# Mutating an antibody Fv against a Gimesia DUF559 protein

The target is a DUF559 domain-containing protein from Gimesia: MGLKKAKKKPDLESVFLKIWREVTGLPPPEREVQFHPTRKWRLDFAWLKQRVAVEIQGGTFLKGKTGHSSGVGIQRDCEKGNAATMLGWRVLHFTTQDLRKQPVQCCEQVIDLLNWRFKT

Starting Fv, numbered sequentially along each chain: VH: QVQLVQSGAEVKKPGSSVKVSCKASGGSIKKNAISWVRQAPGQGLEWMGGIFPAIGYTNYAQKFQGRVTITADESTSTAYMELSSLRSEDTAVYYCAREILRVDPGTGRLSFGLEIWGQGTTVTVSS VL: QSALTQPASVSASPGQSITISCTGTSSDIGRYDYVSWYQQHPGKAPKLLIFDVSRRPSGVSHRFSGSKSGNTASLTISGLQAEDEADYYCASKVPNYSKVFGTGTKVTVL

All structures and outcomes here are computed predictions of the binding interface, not measurements.

1. The first variant, heavy-chain D104G and T107V, is predicted to bind more weakly than the starting design, our initial reference. In CDR-H3, position 104 has no lasting target contact as either residue, while 107 trades a faint touch on target N115 for packing against target L114. These contacts do not explain the loss.

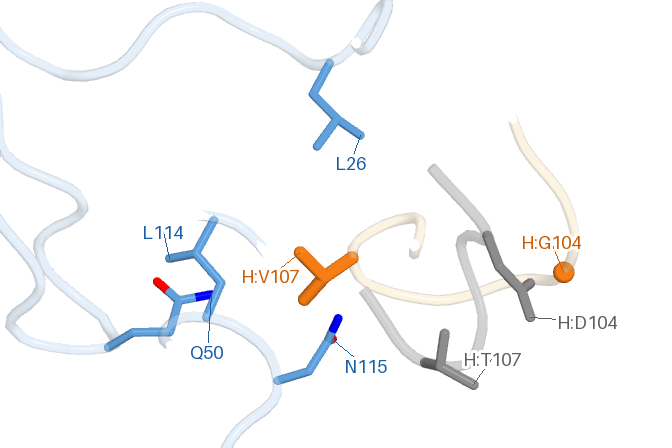
Heavy-chain D104G and T107V near target L114 and N115, with the old binder overlaid on the new pose, old side chains gray, new ones orange and target residues blue. Only one of the repeated predictions is pictured each time, with dashes for its possible hydrogen bonds; the discussion ignores those that don't recur across predictions.

2. The modeled complex suggests that light-chain N96D and Y97I greatly tighten binding. In CDR-L3, N96 only grazes target Q102 and Q105, whereas D96 nestles against target Q102, P103 and V104 and hydrogen-bonds to the backbone of V104 and Q105. A carboxylate plausibly suits the exposed backbone NH groups at the start of this helix. I97 touches target V104 less than tyrosine does, and its share of the gain is unknown. This variant becomes the reference.

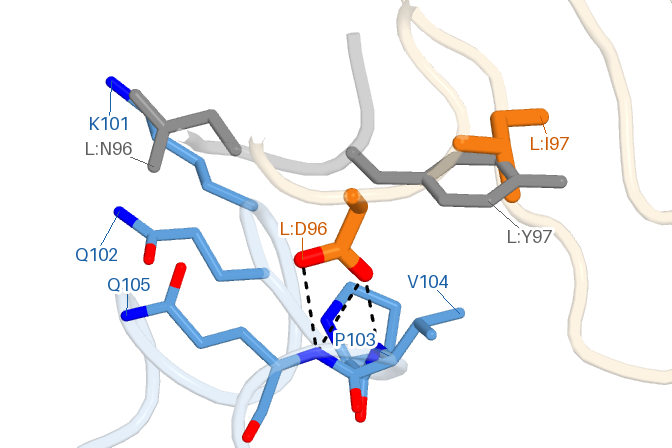
Light-chain N96D and Y97I beside target K101 through Q105.

3. Heavy-chain I55Y with light-chain P95N is predicted to fall far below the reference. In CDR-H2, I55 lies against target I19, E22 and P103, but the larger tyrosine keeps only I19. N95 gives up most of proline's contact with target Q105, and heavy-chain K31 loses its salt bridge to target E22.

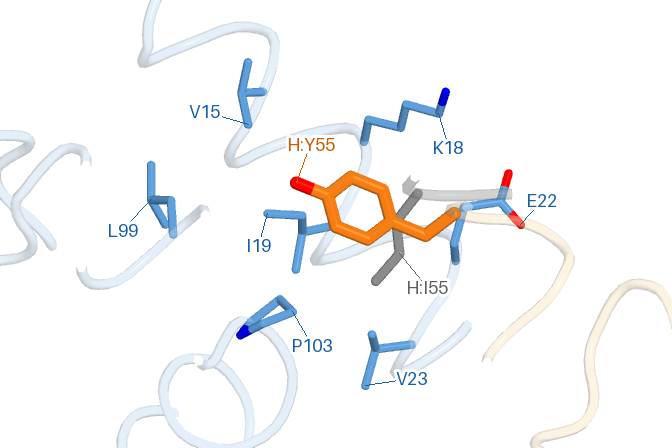
Heavy-chain I55Y with target I19, E22 and P103.

4. With heavy-chain T107S and light-chain I97R, the Fv is expected to bind much more weakly. Position 107 skims target N115 either way, while R97 reaches target Q105 instead of V104. The pose shifts, parting heavy-chain L110 from target V23 and heavy-chain F112 from target V104 and E108. That lost packing probably outweighs arginine's new contact.

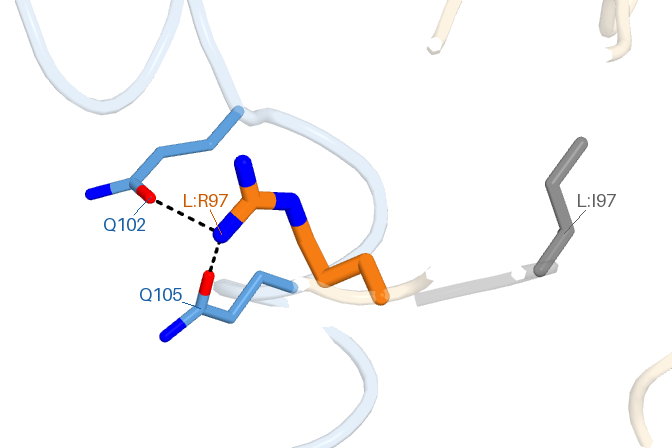
Light-chain I97R near target Q102 and Q105, with the old binder overlaid on the new pose.

5. Modeling suggests that heavy-chain F52L and light-chain D96G loosen binding. The F52 ring in CDR-H2 rests on target E22 and V23, whereas leucine merely brushes target V23 and V104. Glycine loses aspartate's hydrogen bonds to the target backbone. Both mutations thin the interface, so either could be responsible.

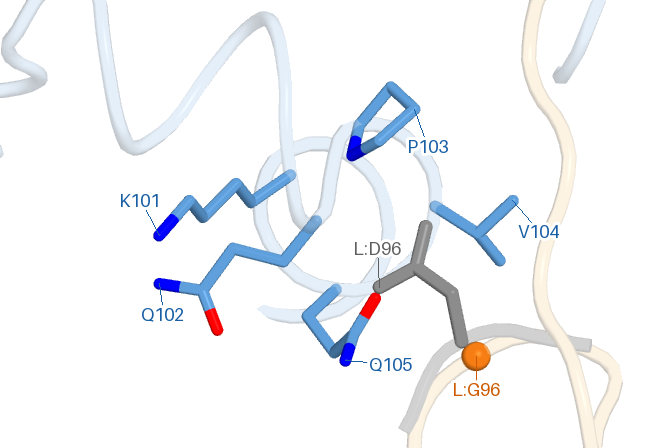
Light-chain D96G beside target K101 through Q105.

6. Heavy-chain L101W and G108N, both in CDR-H3, are predicted to underperform the reference. W101 keeps leucine's contact with target V104 and adds packing and a backbone hydrogen bond at target V23. N108 keeps its backbone bond to target N115 and reaches target L26. However, heavy-chain L110 leaves target V23, and heavy-chain F112 leaves target V104 and E108, so the added bulk may displace useful neighbors.

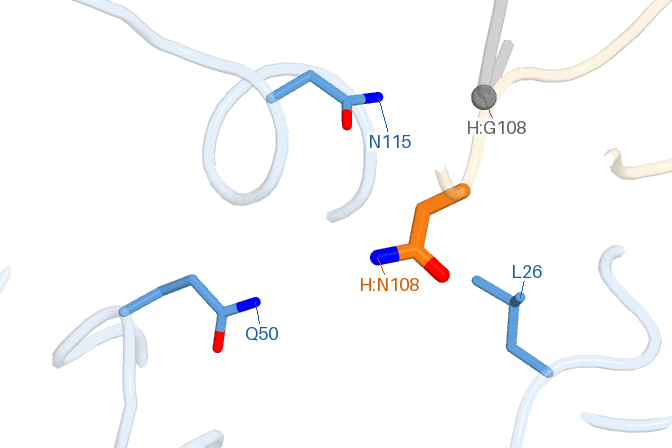
Heavy-chain G108N with target L26, Q50 and N115.

7. The variant carrying heavy-chain I55L and light-chain I97Y is predicted to bind far more weakly. L55 retains isoleucine's partners and adds target K18, while the restored tyrosine leans on target Q105 instead of grazing V104. The contacts offer no clear reason for so large a drop.

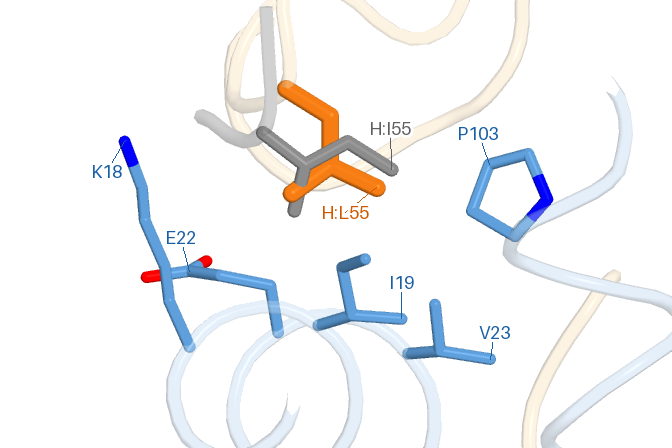
Heavy-chain I55L with target K18, I19, E22 and P103.

8. In the model, heavy-chain V103I and light-chain D96N loosen binding sharply. In CDR-H3, I103 keeps target T24 but exchanges target L26 for I111. N96 hydrogen-bonds to target Q102 and Q105 but lacks aspartate's bonds to the helix backbone, hinting that the charge matters. The pose also moves, costing heavy-chain contacts with target I19, V23 and V104.

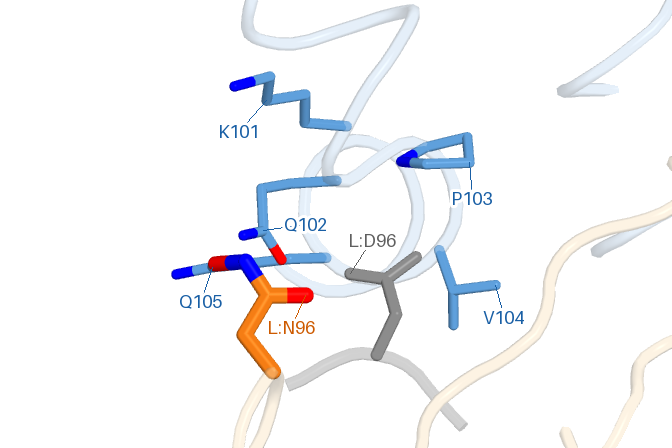
Light-chain D96N beside target K101 through Q105.

9. Heavy-chain V103I with light-chain Y34N roughly matches the reference in predicted binding. Here isoleucine covers target T24 and L26 just as valine does, and position 34 in CDR-L1 loses only a marginal contact with target E108. Neither mutation is carried forward.

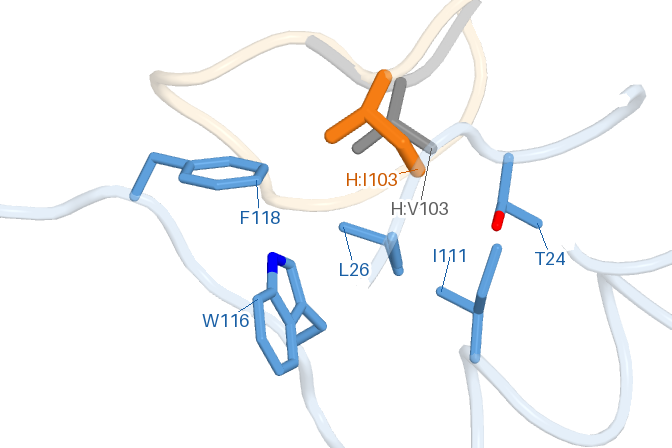
Heavy-chain V103I with target T24, L26 and I111.

10. With heavy-chain A54E and light-chain Y34H, the Fv is expected to bind about as strongly as the reference. In CDR-H2, E54 preserves alanine's backbone hydrogen bond to target K18 and its packing against target E22, despite bringing like charges together. H34, like tyrosine, only skims target E108. The reference stays.

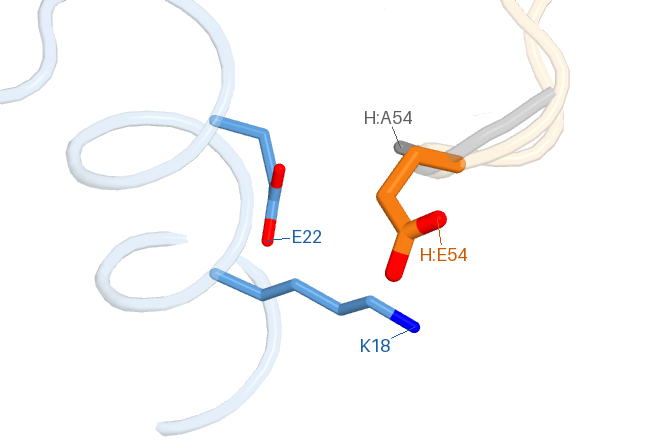
Heavy-chain A54E with target K18 and E22.

11. The modeled complex suggests that heavy-chain A54P and V103I greatly loosen binding. Proline loses the backbone bond to target K18, and I103 moves from target T24 and L26 to G25. The salt bridge to target E22 disappears, along with heavy-chain contacts at target I19 and V104. Since V103I is tolerated in variant 9, the rigid proline is the likelier cause.

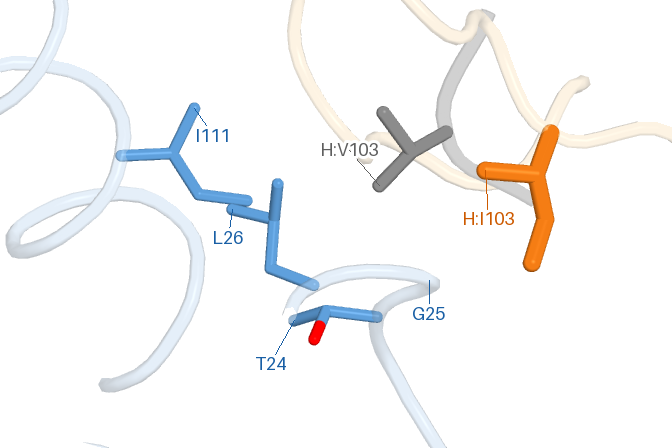
Heavy-chain V103I with target T24, G25 and L26.

12. Heavy-chain Y57E with light-chain D96V is predicted to trail the reference by a wide margin. Y57 in CDR-H2 hydrogen-bonds to the target K101 backbone and lies against target P103. In a shifted pose, E57 instead bonds to target V104 and Q105, the former partners of D96, while V96 hardly engages. Supplying the carboxylate from another loop apparently cannot replace the original arrangement.

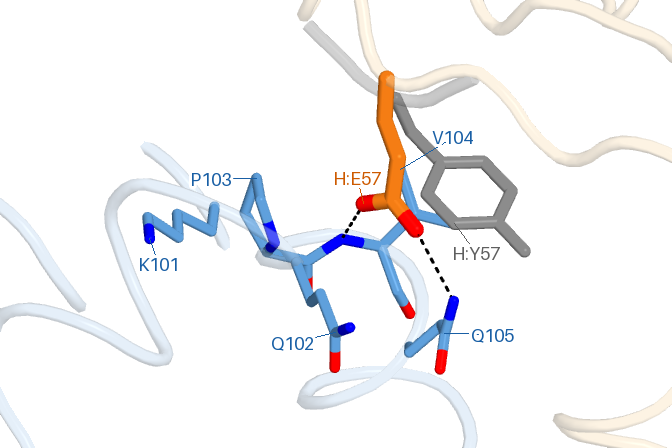
Heavy-chain Y57E near target K101 through Q105, with the old binder overlaid on the new pose.

13. The variant with heavy-chain F112H and light-chain D96M is predicted to bind much more weakly. In CDR-H3, histidine replaces phenylalanine's packing against target V104 and E108 with a hydrogen bond to E108. Methionine loses aspartate's bonds to the helix backbone and only brushes target Q102 and Q105. The new polar contact seems poor compensation.

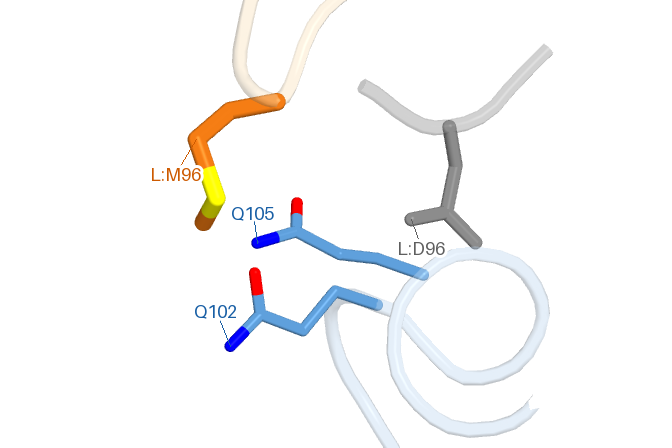
Light-chain D96M near target Q102 and Q105, with the old binder overlaid on the new pose.

14. Modeling suggests that heavy-chain G56D and G108L tighten binding. In CDR-H2, D56 just reaches target K18, where glycine has no stable contact. L108 keeps the backbone bond to target N115. Charge attraction or stiffer loops might help, but the contacts change too little to say. This variant becomes the reference.

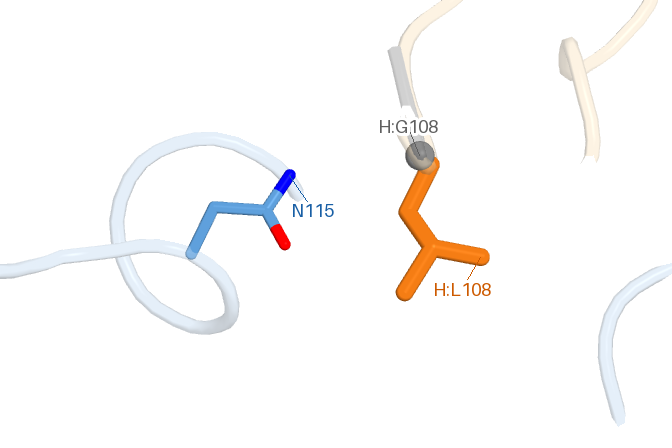
Heavy-chain G108L with target N115.

15. Heavy-chain L101F and R109N are predicted to underperform the new reference. F101 abandons leucine's packing against target V104 and only grazes target V23. N109 hydrogen-bonds to target N115, which arginine touches lightly. Meanwhile, target E22 loses both its salt bridge and its contact with heavy-chain F52, which may cancel any benefit.

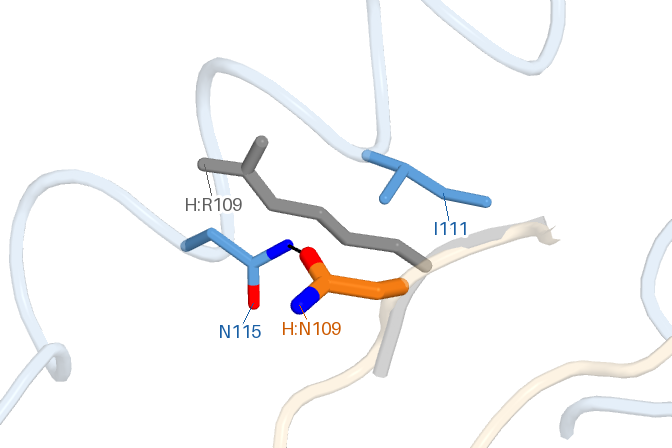
Heavy-chain R109N with target I111 and N115.

16. With heavy-chain L110P and light-chain Y34F, the Fv is expected to bind far more weakly. L110 spans target V23, E108 and I111, but proline reaches only I111. In the current reference Y34 hydrogen-bonds to target E108, which phenylalanine cannot do without the hydroxyl. Heavy-chain Y57 also loses its bond to target K101, suggesting a wider disturbance.

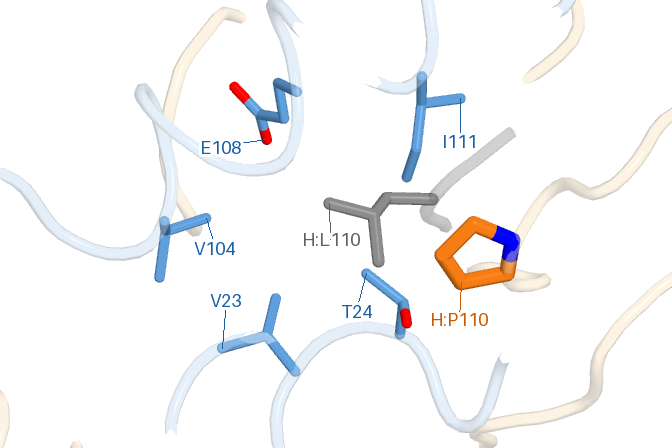
Heavy-chain L110P with target V23, E108 and I111.

17. Modeling suggests that heavy-chain F52T and A54Y greatly loosen binding. In the reference, both positions press against target E22, with F52 also covering target V23. Removing one ring and adding another nearby might spoil that fit, but the variant's pose is too uncertain to interpret.

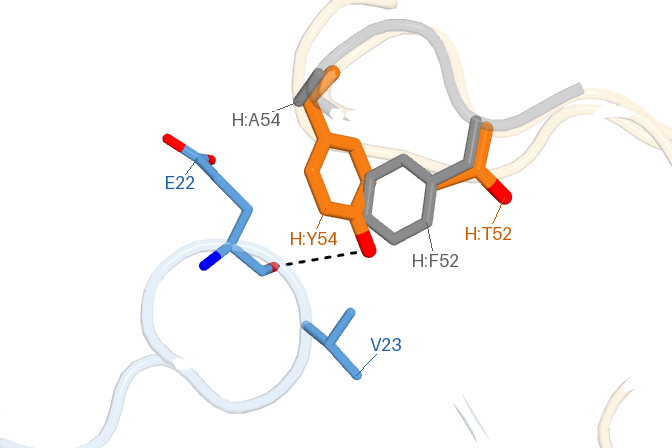
Heavy-chain F52T and A54Y with target E22 and V23.

The best design is variant 14, carrying light-chain N96D and Y97I and heavy-chain G56D and G108L. It has a confidently modeled interface and is predicted to bind far better than the start.

Final sequence: VH: QVQLVQSGAEVKKPGSSVKVSCKASGGSIKKNAISWVRQAPGQGLEWMGGIFPAIDYTNYAQKFQGRVTITADESTSTAYMELSSLRSEDTAVYYCAREILRVDPGTLRLSFGLEIWGQGTTVTVSS VL: QSALTQPASVSASPGQSITISCTGTSSDIGRYDYVSWYQQHPGKAPKLLIFDVSRRPSGVSHRFSGSKSGNTASLTISGLQAEDEADYYCASKVPDISKVFGTGTKVTVL

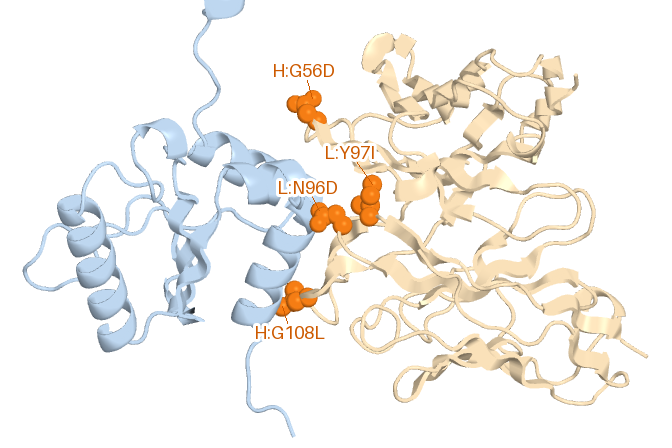
The whole final complex, with the target pale blue, the binder pale orange and side chains that differ from the start as orange spheres.

Against this target, the predictions favor an aspartate at light-chain 96, bonded to the backbone of target V104 and Q105, with isoleucine beside it at 97. Every variant replacing either fares worse, though always alongside another mutation. They also favor heavy-chain D56 and L108, which are tested only as a pair.

The favored designs cover the target's helices with aromatic heavy-chain F52, Y57 and F112 and aliphatic I55, L101 and L110. Around this packing, heavy-chain K31 and light-chain K93 form salt bridges with target E22 and E108, respectively. Heavy-chain 54 can accept glutamate and 103 isoleucine, without predicted gain.

The predictions disfavor variants with proline at heavy-chain 54 or 110, aromatic rings at heavy-chain 55 or 101, or smaller residues at heavy-chain 52. New hydrogen bonds do not appear to repay the loss of established packing around target V23 and V104.